Nanobody design against a DUF2007 domain-containing protein

The target is a DUF2007 domain-containing protein from a Bacillota bacterium, possibly a single domain of it.

Target sequence: MRDNRKDELVTLIEVDTLVRADLIRSILQGSGIPSYIPDEGFGSAYGGVFGLKIKVRREDLAKAREVLEGKS

Starting nanobody, numbered sequentially along the chain: QVQLQESGGGLVQAGGSLRLSCAASGGTSSYNILGWFRQAPGKEREFVAASQKKLGKTYYADSVRGRFTISRDNAKNTVYLEMNSLKPEDTAVYYCAAVGIRVSESTPDTVEMFWGQGTQVTVSS

Predicted complex (target, then binder):
């Protein structure tokens, strides 16, 4: 069985407001790490009610965590 | 508990400049990010700029990139937002925030934010 987990999107962090999501995505963007929020249009309509999952590629997960905590 | 005091807001003509200051005191050693957010009447609060102490990096919303500069004076525990080429769309209450982000495999992730009281910036056309 071939494992395609390299390209898999994994949840980095879940936040409950757009302002928190904007901050985190700006930090990731400034560090060259692409990020994704599934159902972004739907989540924006209901903002913060069900949380916003910020996802990154699996290969970027460790680096993204270090960047957010200021460890790299 | 961290306390944040903003200053420097005011009325300025379009194309003008302002410099905001935010003095942080109290438990700031546990928060590694100081940033600026803004809220225009009838709109959601939005990210403007952030300064990350340990990495020495700065981050900007696309709408202000190239016009605004965030900087800090670690000896005074103070961050600044230098705003140039101001537009009427920049009119808002500007809030300083101290942010603690924890992303750990062994504990729940958190994004803790502490807000200042805000300072009004009004850009006239």
């Amino acid at each position: 069985m071939r494992d395609n987990r390299k390209d898999e999107l994994v949840t980095l962090i879940e936040v409950d407001t757009l302002v928190r999501a904007d901050l985190i995505r700006s930090i990731l963007q400034g560090s060259g790490i692409p990020s994704y929020i599934p159902d972004e249009g739907f989540g924006s309509a209901y903002g913060g009610v069900f949380g916003l999952k910020i996802k990154v590629r699996r290969e970027d997960l460790a680096k993204a965590r270090e960047v957010l905590e200021g460890k790299s | 508990q961290v306390q944040l005091q903003e200053s420097g807001g005011g009325l300025v003509q379009a194309g003008g400049s302002l410099r905001l200051s935010c003095a942080a005191s109290g438990g700031t050693s546990s928060y590694n990010i100081l940033g600026w957010f803004r809220q225009a009447p009838g709109k959601e609060r939005e990210f403007v700029a952030a300064s990350q102490k340990k990495l020495g990096k700065t981050y900007y919303a696309d709408s202000v990139r190239g016009r605004f500069t965030i900087s800090r004076d670690n000896a005074k525990n103070t961050v600044y937002l230098e705003m140039n080429s101001l537009k009427p769309e920049d009119t808002a209450v500007y809030y300083c925030a101290a942010v603690g982000i924890r992303v750990s495999e062994s504990t729940p992730d958190t994004v803790e934010m502490f807000w200042g009281q805000g300072t009004q910036v009004t850009v006239s056309s």

All structures and binding outcomes here are computed predictions, not measurements.

1. Y59L, in CDR2, is predicted to weaken binding greatly relative to the starting design. Tyr59 lies against the target's helical residues Ser26, Ile27 and Gly30, whereas the leucine variant cannot be placed reliably on the target. Leucine is also hydrophobic, but it probably lacks the reach and flat face needed to cover this patch.

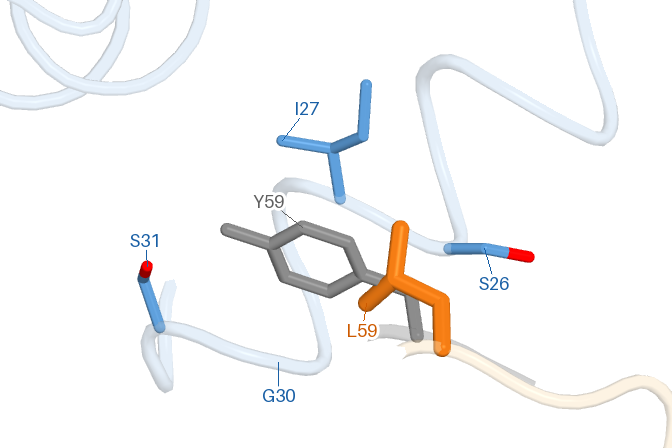
Y59L beside target Ser26, Ile27, Gly30 and Ser31, with the old side chain gray, the new one orange and the target's residues blue. Here and below, any dashes link polar atoms that lie close in one sampled model; the text goes by what most predictions agree on, which may be fewer bonds.

2. For I101F, in CDR3, the predicted effect is strongly negative. Ile101 rests on the target's Leu68, and with phenylalanine there the model finds no convincing complex. A rigid ring may not fit the space that a branched aliphatic side chain fills.

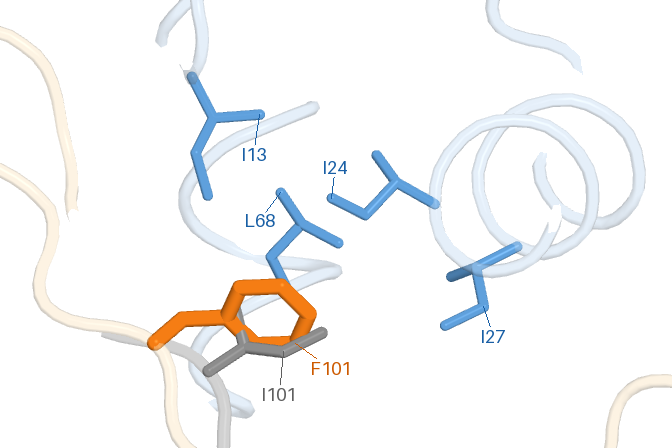
I101F with target Ile13, Ile24, Ile27 and Leu68.

3. L55N, K57Q and Y59R in CDR2, together with R102N in CDR3, are predicted to be highly damaging. In the starting design, Leu55 meets target Gly70 and Ser72 and Tyr59 covers its helical patch, while Lys57 and Arg102 only graze the target. The variant has no dependable binding geometry. Losing the leucine and the aromatic ring is a plausible cause, but the substitutions cannot be separated.

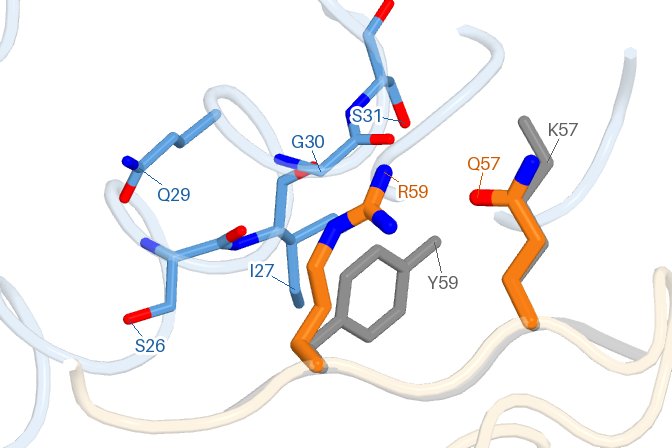
Y59R and K57Q, laid onto the earlier design's pose, near target Ser26, Ile27, Gln29, Gly30 and Ser31.

4. R102T, in CDR3, is predicted to strengthen binding, and this variant becomes the current lead. Arginine and threonine both only brush the target's Ile13 and Glu69, so the contacts do not explain the gain. A shorter, uncharged side chain may suit the loop better.

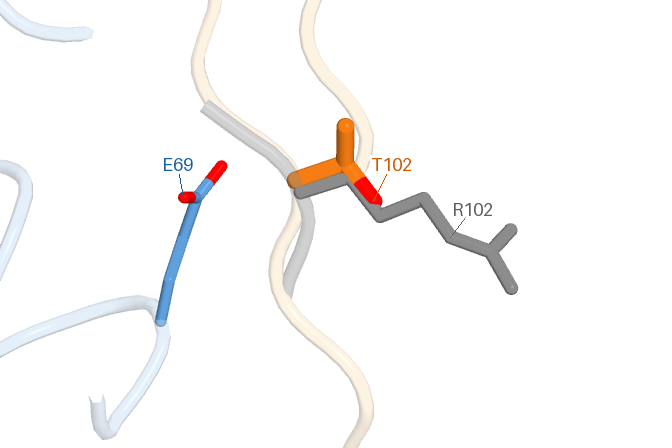
R102T next to target Glu69.

5. K57R, in CDR2, leaves predicted binding about the same and is not kept. Lys57 hardly reaches the target's Ser31, while arginine keeps the positive charge and forms a hydrogen bond to it. Elsewhere, binder Val103 loses its contact with target Ile13. An added hydrogen bond evidently need not bring a net gain.

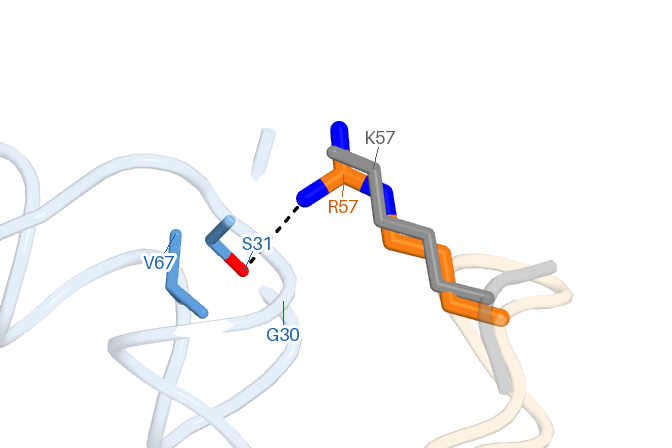
K57R with target Gly30, Ser31 and Val67.

6. With I101R in CDR3, predicted binding is much weaker. The isoleucine's nonpolar contact with target Leu68 gives way to a complex that cannot be modelled with confidence. Arginine probably brings too much length and an unwelcome charge to this hydrophobic site.

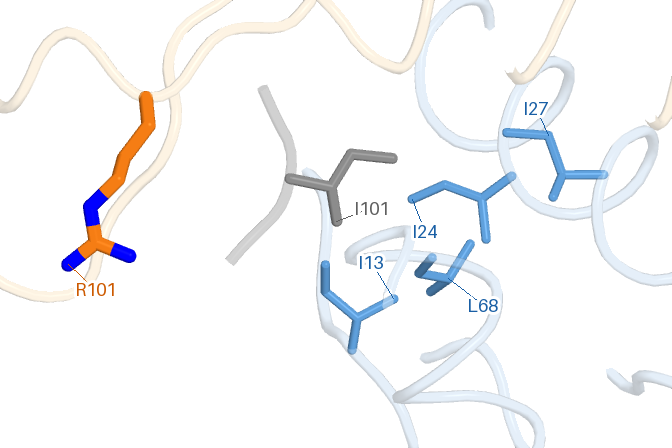
I101R, laid onto the earlier design's pose, among target Ile13, Ile24, Ile27 and Leu68.

7. The pair N32D in CDR1 and T110S in CDR3 is predicted to be advantageous, and both enter the current lead. Asn32 skims target Glu69 and Gly70, Asp32 skims only Gly70, and position 110 stays at the fringe of target Ile13. The clearer changes lie elsewhere: framework Phe47 gains a backbone hydrogen bond to target Asp22 and binder Leu55 reaches target Lys71, although Val103 slips off target Ile13. The benefit may come from a small shift in how the nanobody sits, and neither substitution can be credited alone.

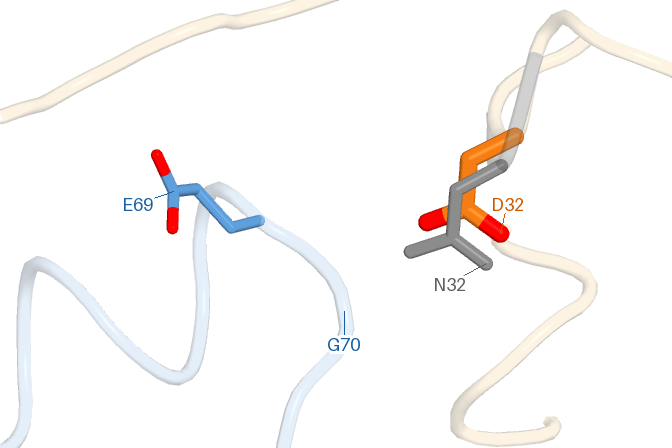
N32D beside target Glu69 and Gly70.

8. S30R in CDR1, with E105P, S106G and E112D in CDR3, has a positive predicted effect, and all four are carried into the current lead. Positions 30, 106 and 112 make no lasting target contact before or after. Pro105 gives up the glutamate's salt bridge to target Arg65 but still lies against that residue. Nearby, binder Val103 regains target Ile13, and Ser104 forms backbone and side-chain hydrogen bonds to target Glu69. Restrictive proline followed by flexible glycine may favor a turn that presents these neighbors well, though the variant does not isolate that effect.

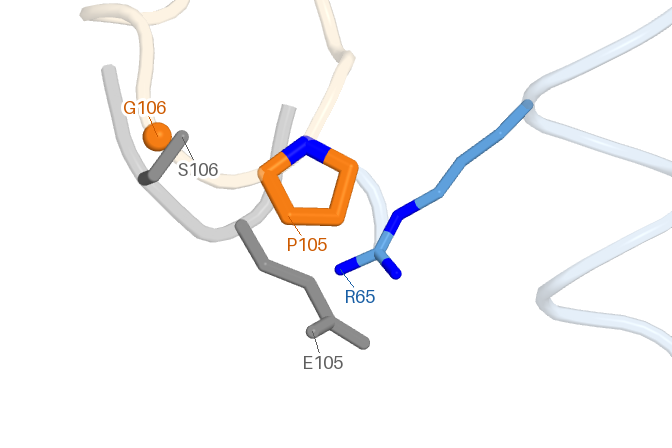
E105P and S106G near target Arg65.

9. Combining Y59F in CDR2 with I101T, P105N and S110E in CDR3 is predicted to weaken binding sharply. Phe59 keeps the tyrosine's contacts with target Ile27 and Gly30, and position 110 remains peripheral. Thr101, however, only grazes target Ile13 and Leu68, where isoleucine sat firmly on Ile24 and Leu68. Asn105 leaves target Arg65, which binder Pro108 picks up, and Val103 loses target Ile13, Arg65 and Leu68. The pattern suggests that loosened CDR3 packing matters more here than the missing tyrosine hydroxyl.

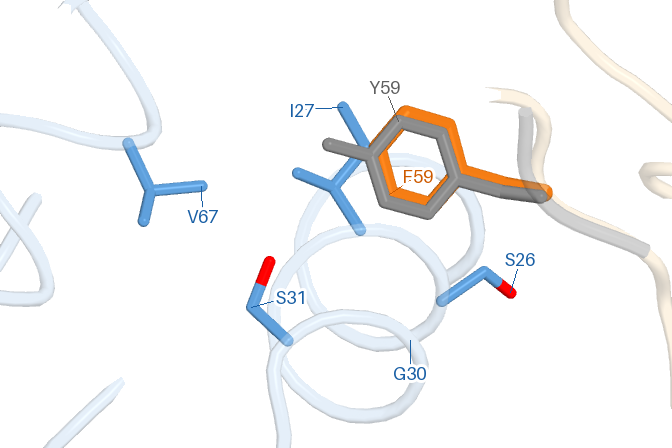
Y59F with target Ser26, Ile27, Gly30, Ser31 and Val67.

10. R30S in CDR1 plus K57M in CDR2 is predicted to be damaging. Ser30 comes just within reach of target Gly70, and Met57 grazes target Gly30 instead of Ser31. Binder Leu55 loses target Gly70 and Ser72, while Lys54 trades its contact with Gly70 for hydrogen bonds to the backbone of target Glu66 and Glu69. Binder Asp32 settles against Gly70. These new contacts apparently do not make up for the lost CDR2 packing, and either substitution, each removing a positive charge, could be responsible.

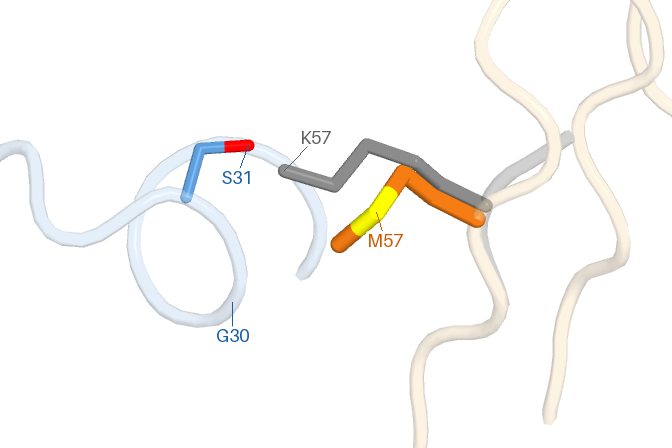
K57M near target Gly30 and Ser31.

11. G100A and S110T, both in CDR3, are predicted to be tolerated, with no real gain, so the current lead stands. Position 100 stays clear of the target, and either residue at 110 only brushes target Ile13. Each substitution adds a methyl group where there seems to be little target surface to meet it.

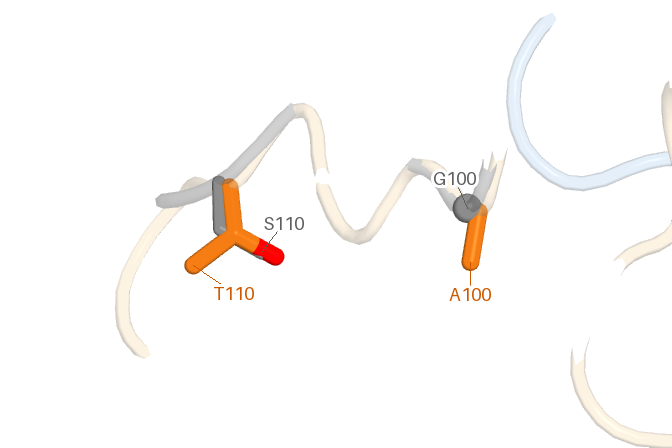
S110T and G100A, with no target residue close enough to be drawn.

12. The predicted effect of V99N with I101V, both in CDR3, is severely negative. In the current lead, Val99 contacts target Leu23 and Ile101 contacts target Ile24 and Leu68, but the variant's placement is uncertain. Asparagine puts a polar amide at a hydrophobic contact and valine shortens a packing side chain, so either or both could undermine the fit.

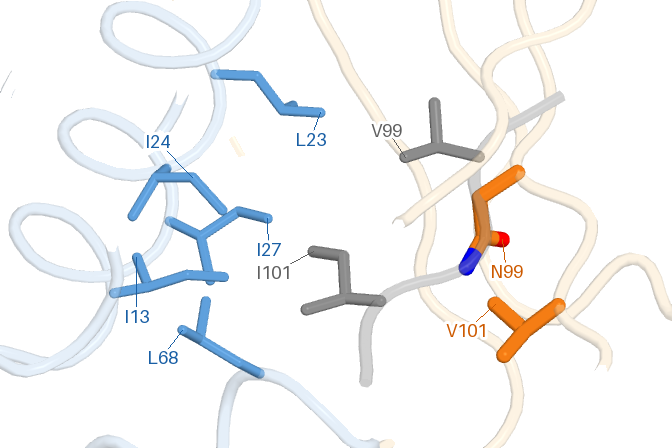
I101V and V99N, laid onto the earlier design's pose, with target Ile13, Leu23, Ile24, Ile27 and Leu68.

13. D32M in CDR1 and L55G in CDR2 are together predicted to weaken binding. Met32 is as marginal as the aspartate, just touching target Glu69. Glycine has no side chain to replace the contacts of Leu55 with target Val67, Gly70 and Ser72. Binder Lys54 also loses target Gly70, and Ile101 and Val111 both lose target Ile24. Removing the leucine is the likelier cause, though it is not tested alone.

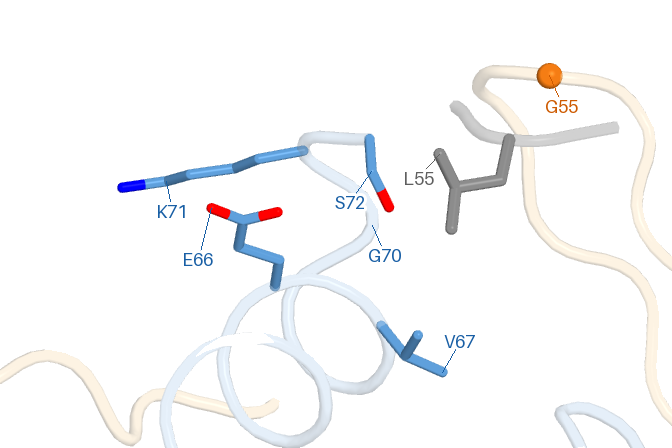
L55G beside target Glu66, Val67, Gly70, Lys71 and Ser72.

14. S29D in CDR1 with T102S in CDR3 makes little difference to predicted binding, and neither is adopted. Position 29 stays off the target, and Ser102 skims target Ile13 and Glu69 as threonine does. Either small hydroxyl-bearing residue appears adequate at 102.

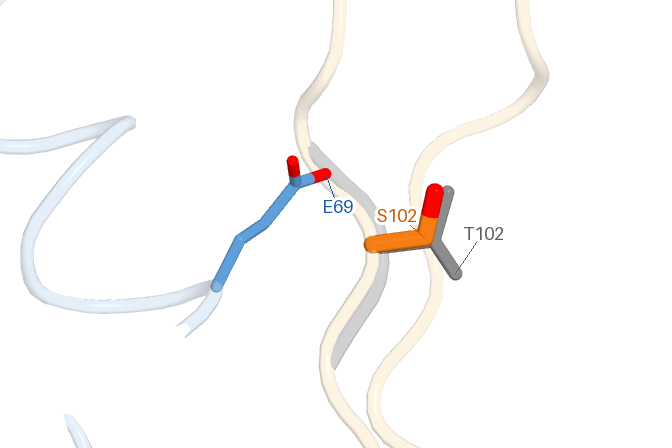
T102S next to target Glu69.

15. For Y59Q in CDR2 with T102V, S104T and P105I in CDR3, the predicted effect is negative. Gln59 contacts target Ser26 and Ile27 rather than Ile27 and Gly30. All three new CDR3 residues disengage, which removes the hydrogen bonds from Ser104 to target Glu69 and the contact of Pro105 with target Arg65. Binder Val103 loses target Ile13 and Arg65, and Ile101 shifts from target Ile24 to Ile13. New contacts from binder Gln52 to target Ile27 and from Pro108 to target Thr11 do not appear to compensate. A run of beta-branched residues may distort the loop, but the lost aromatic ring could also contribute.

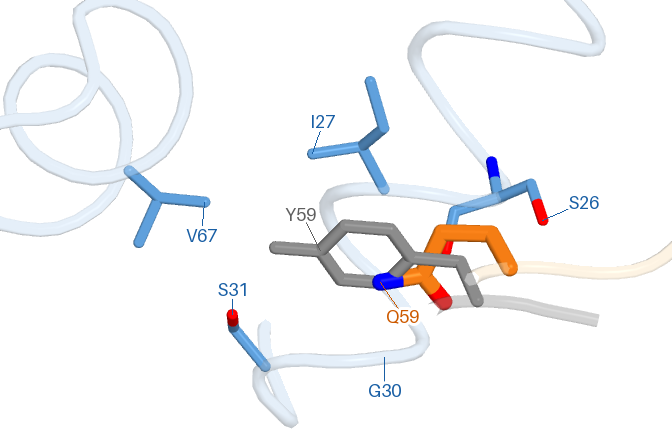
Y59Q with target Ser26, Ile27, Gly30, Ser31 and Val67.

16. S29D alone, in CDR1, is predicted to be neutral and is not kept. Neither serine nor aspartate engages the target, which probably explains why the added charge matters little. Binder Val111 loses its contact with target Ile24 at no evident cost.

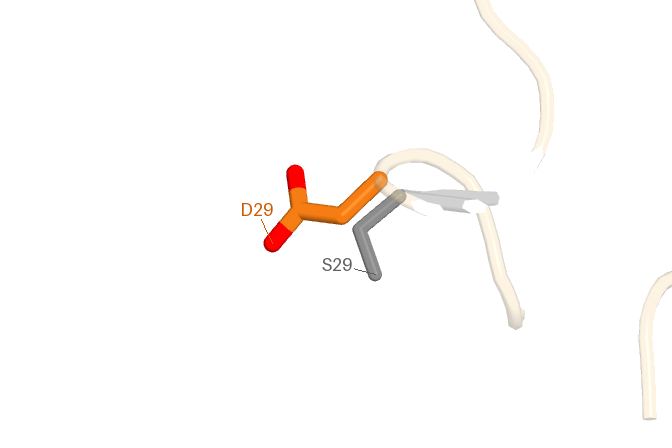
S29D, with no target residue near enough to be drawn.

17. D32E in CDR1 with V103M, P105G and V111L in CDR3 is predicted to weaken binding. Val103 nestles among target Leu12, Ile13, Arg65, Leu68 and Glu69, whereas Met103 touches only Glu69 and loses the backbone hydrogen bond to it, as does Ser104. Glu32 and Gly105 have no stable target contact, while Leu111 preserves the valine's interactions with target Arg20 and Ile24. Binder Leu55 and Ile101 lose target Val67 and Ile24 respectively, although Lys57 gains target Ser72 and Pro108 gains target Leu12. A longer side chain at 103 and a more flexible backbone at 105 may together unseat this part of the loop.

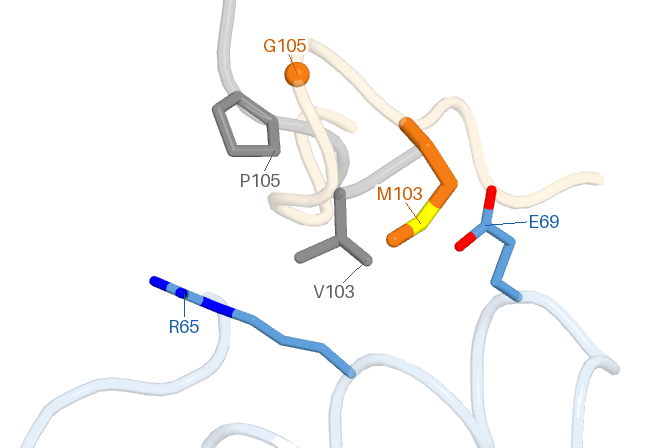
V103M and P105G near target Arg65 and Glu69, with the old binder laid onto the new pose.

The best design overall is variant 8, which carries S30R, N32D, R102T, E105P, S106G, T110S and E112D. It is predicted to bind far more strongly than the starting nanobody, and its interface is modelled with confidence.

Final sequence: QVQLQESGGGLVQAGGSLRLSCAASGGTSRYDILGWFRQAPGKEREFVAASQKKLGKTYYADSVRGRFTISRDNAKNTVYLEMNSLKPEDTAVYYCAAVGITVSPGTPDSVDMFWGQGTQVTVSS

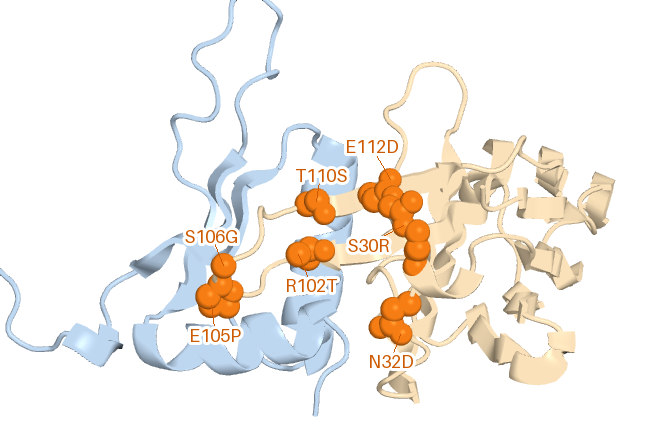
The whole final complex, with the target pale blue, the binder pale orange and the side chains that differ from the start shown as orange spheres.

Against this target, the predictions favor hydrophobic side chains of the right shape covering its helices. The clearest preferences are the binder's Ile101, on target Ile24 and Leu68, and Tyr59, on target Ile27 and Gly30. Variants that change several positions also support Val99 on target Leu23, Leu55 on target Val67, Gly70 and Ser72, and a compact Val103 between target Ile13 and the helix bearing Arg65 and Leu68. Framework Phe37, Phe47 and Trp115 add aromatic packing around target Val19 and Leu23, and Val111 and Met113 lie against target Arg20, though of these only Val111 is varied.

The predictions also favor a small polar residue at binder position 102 and a CDR3 shape, seen with Pro105 and Gly106, that lets Val103 and Ser104 hydrogen-bond to target Glu69. Positions 29, 100 and 110 tolerate the modest changes seen in the neutral variants. The changes to avoid are aromatic or charged residues at 101, leucine in place of the ring at 59, and combinations that shrink the hydrophobic side chains or make them polar. In these models, gains come from the interface's edges while its hydrophobic center stays intact.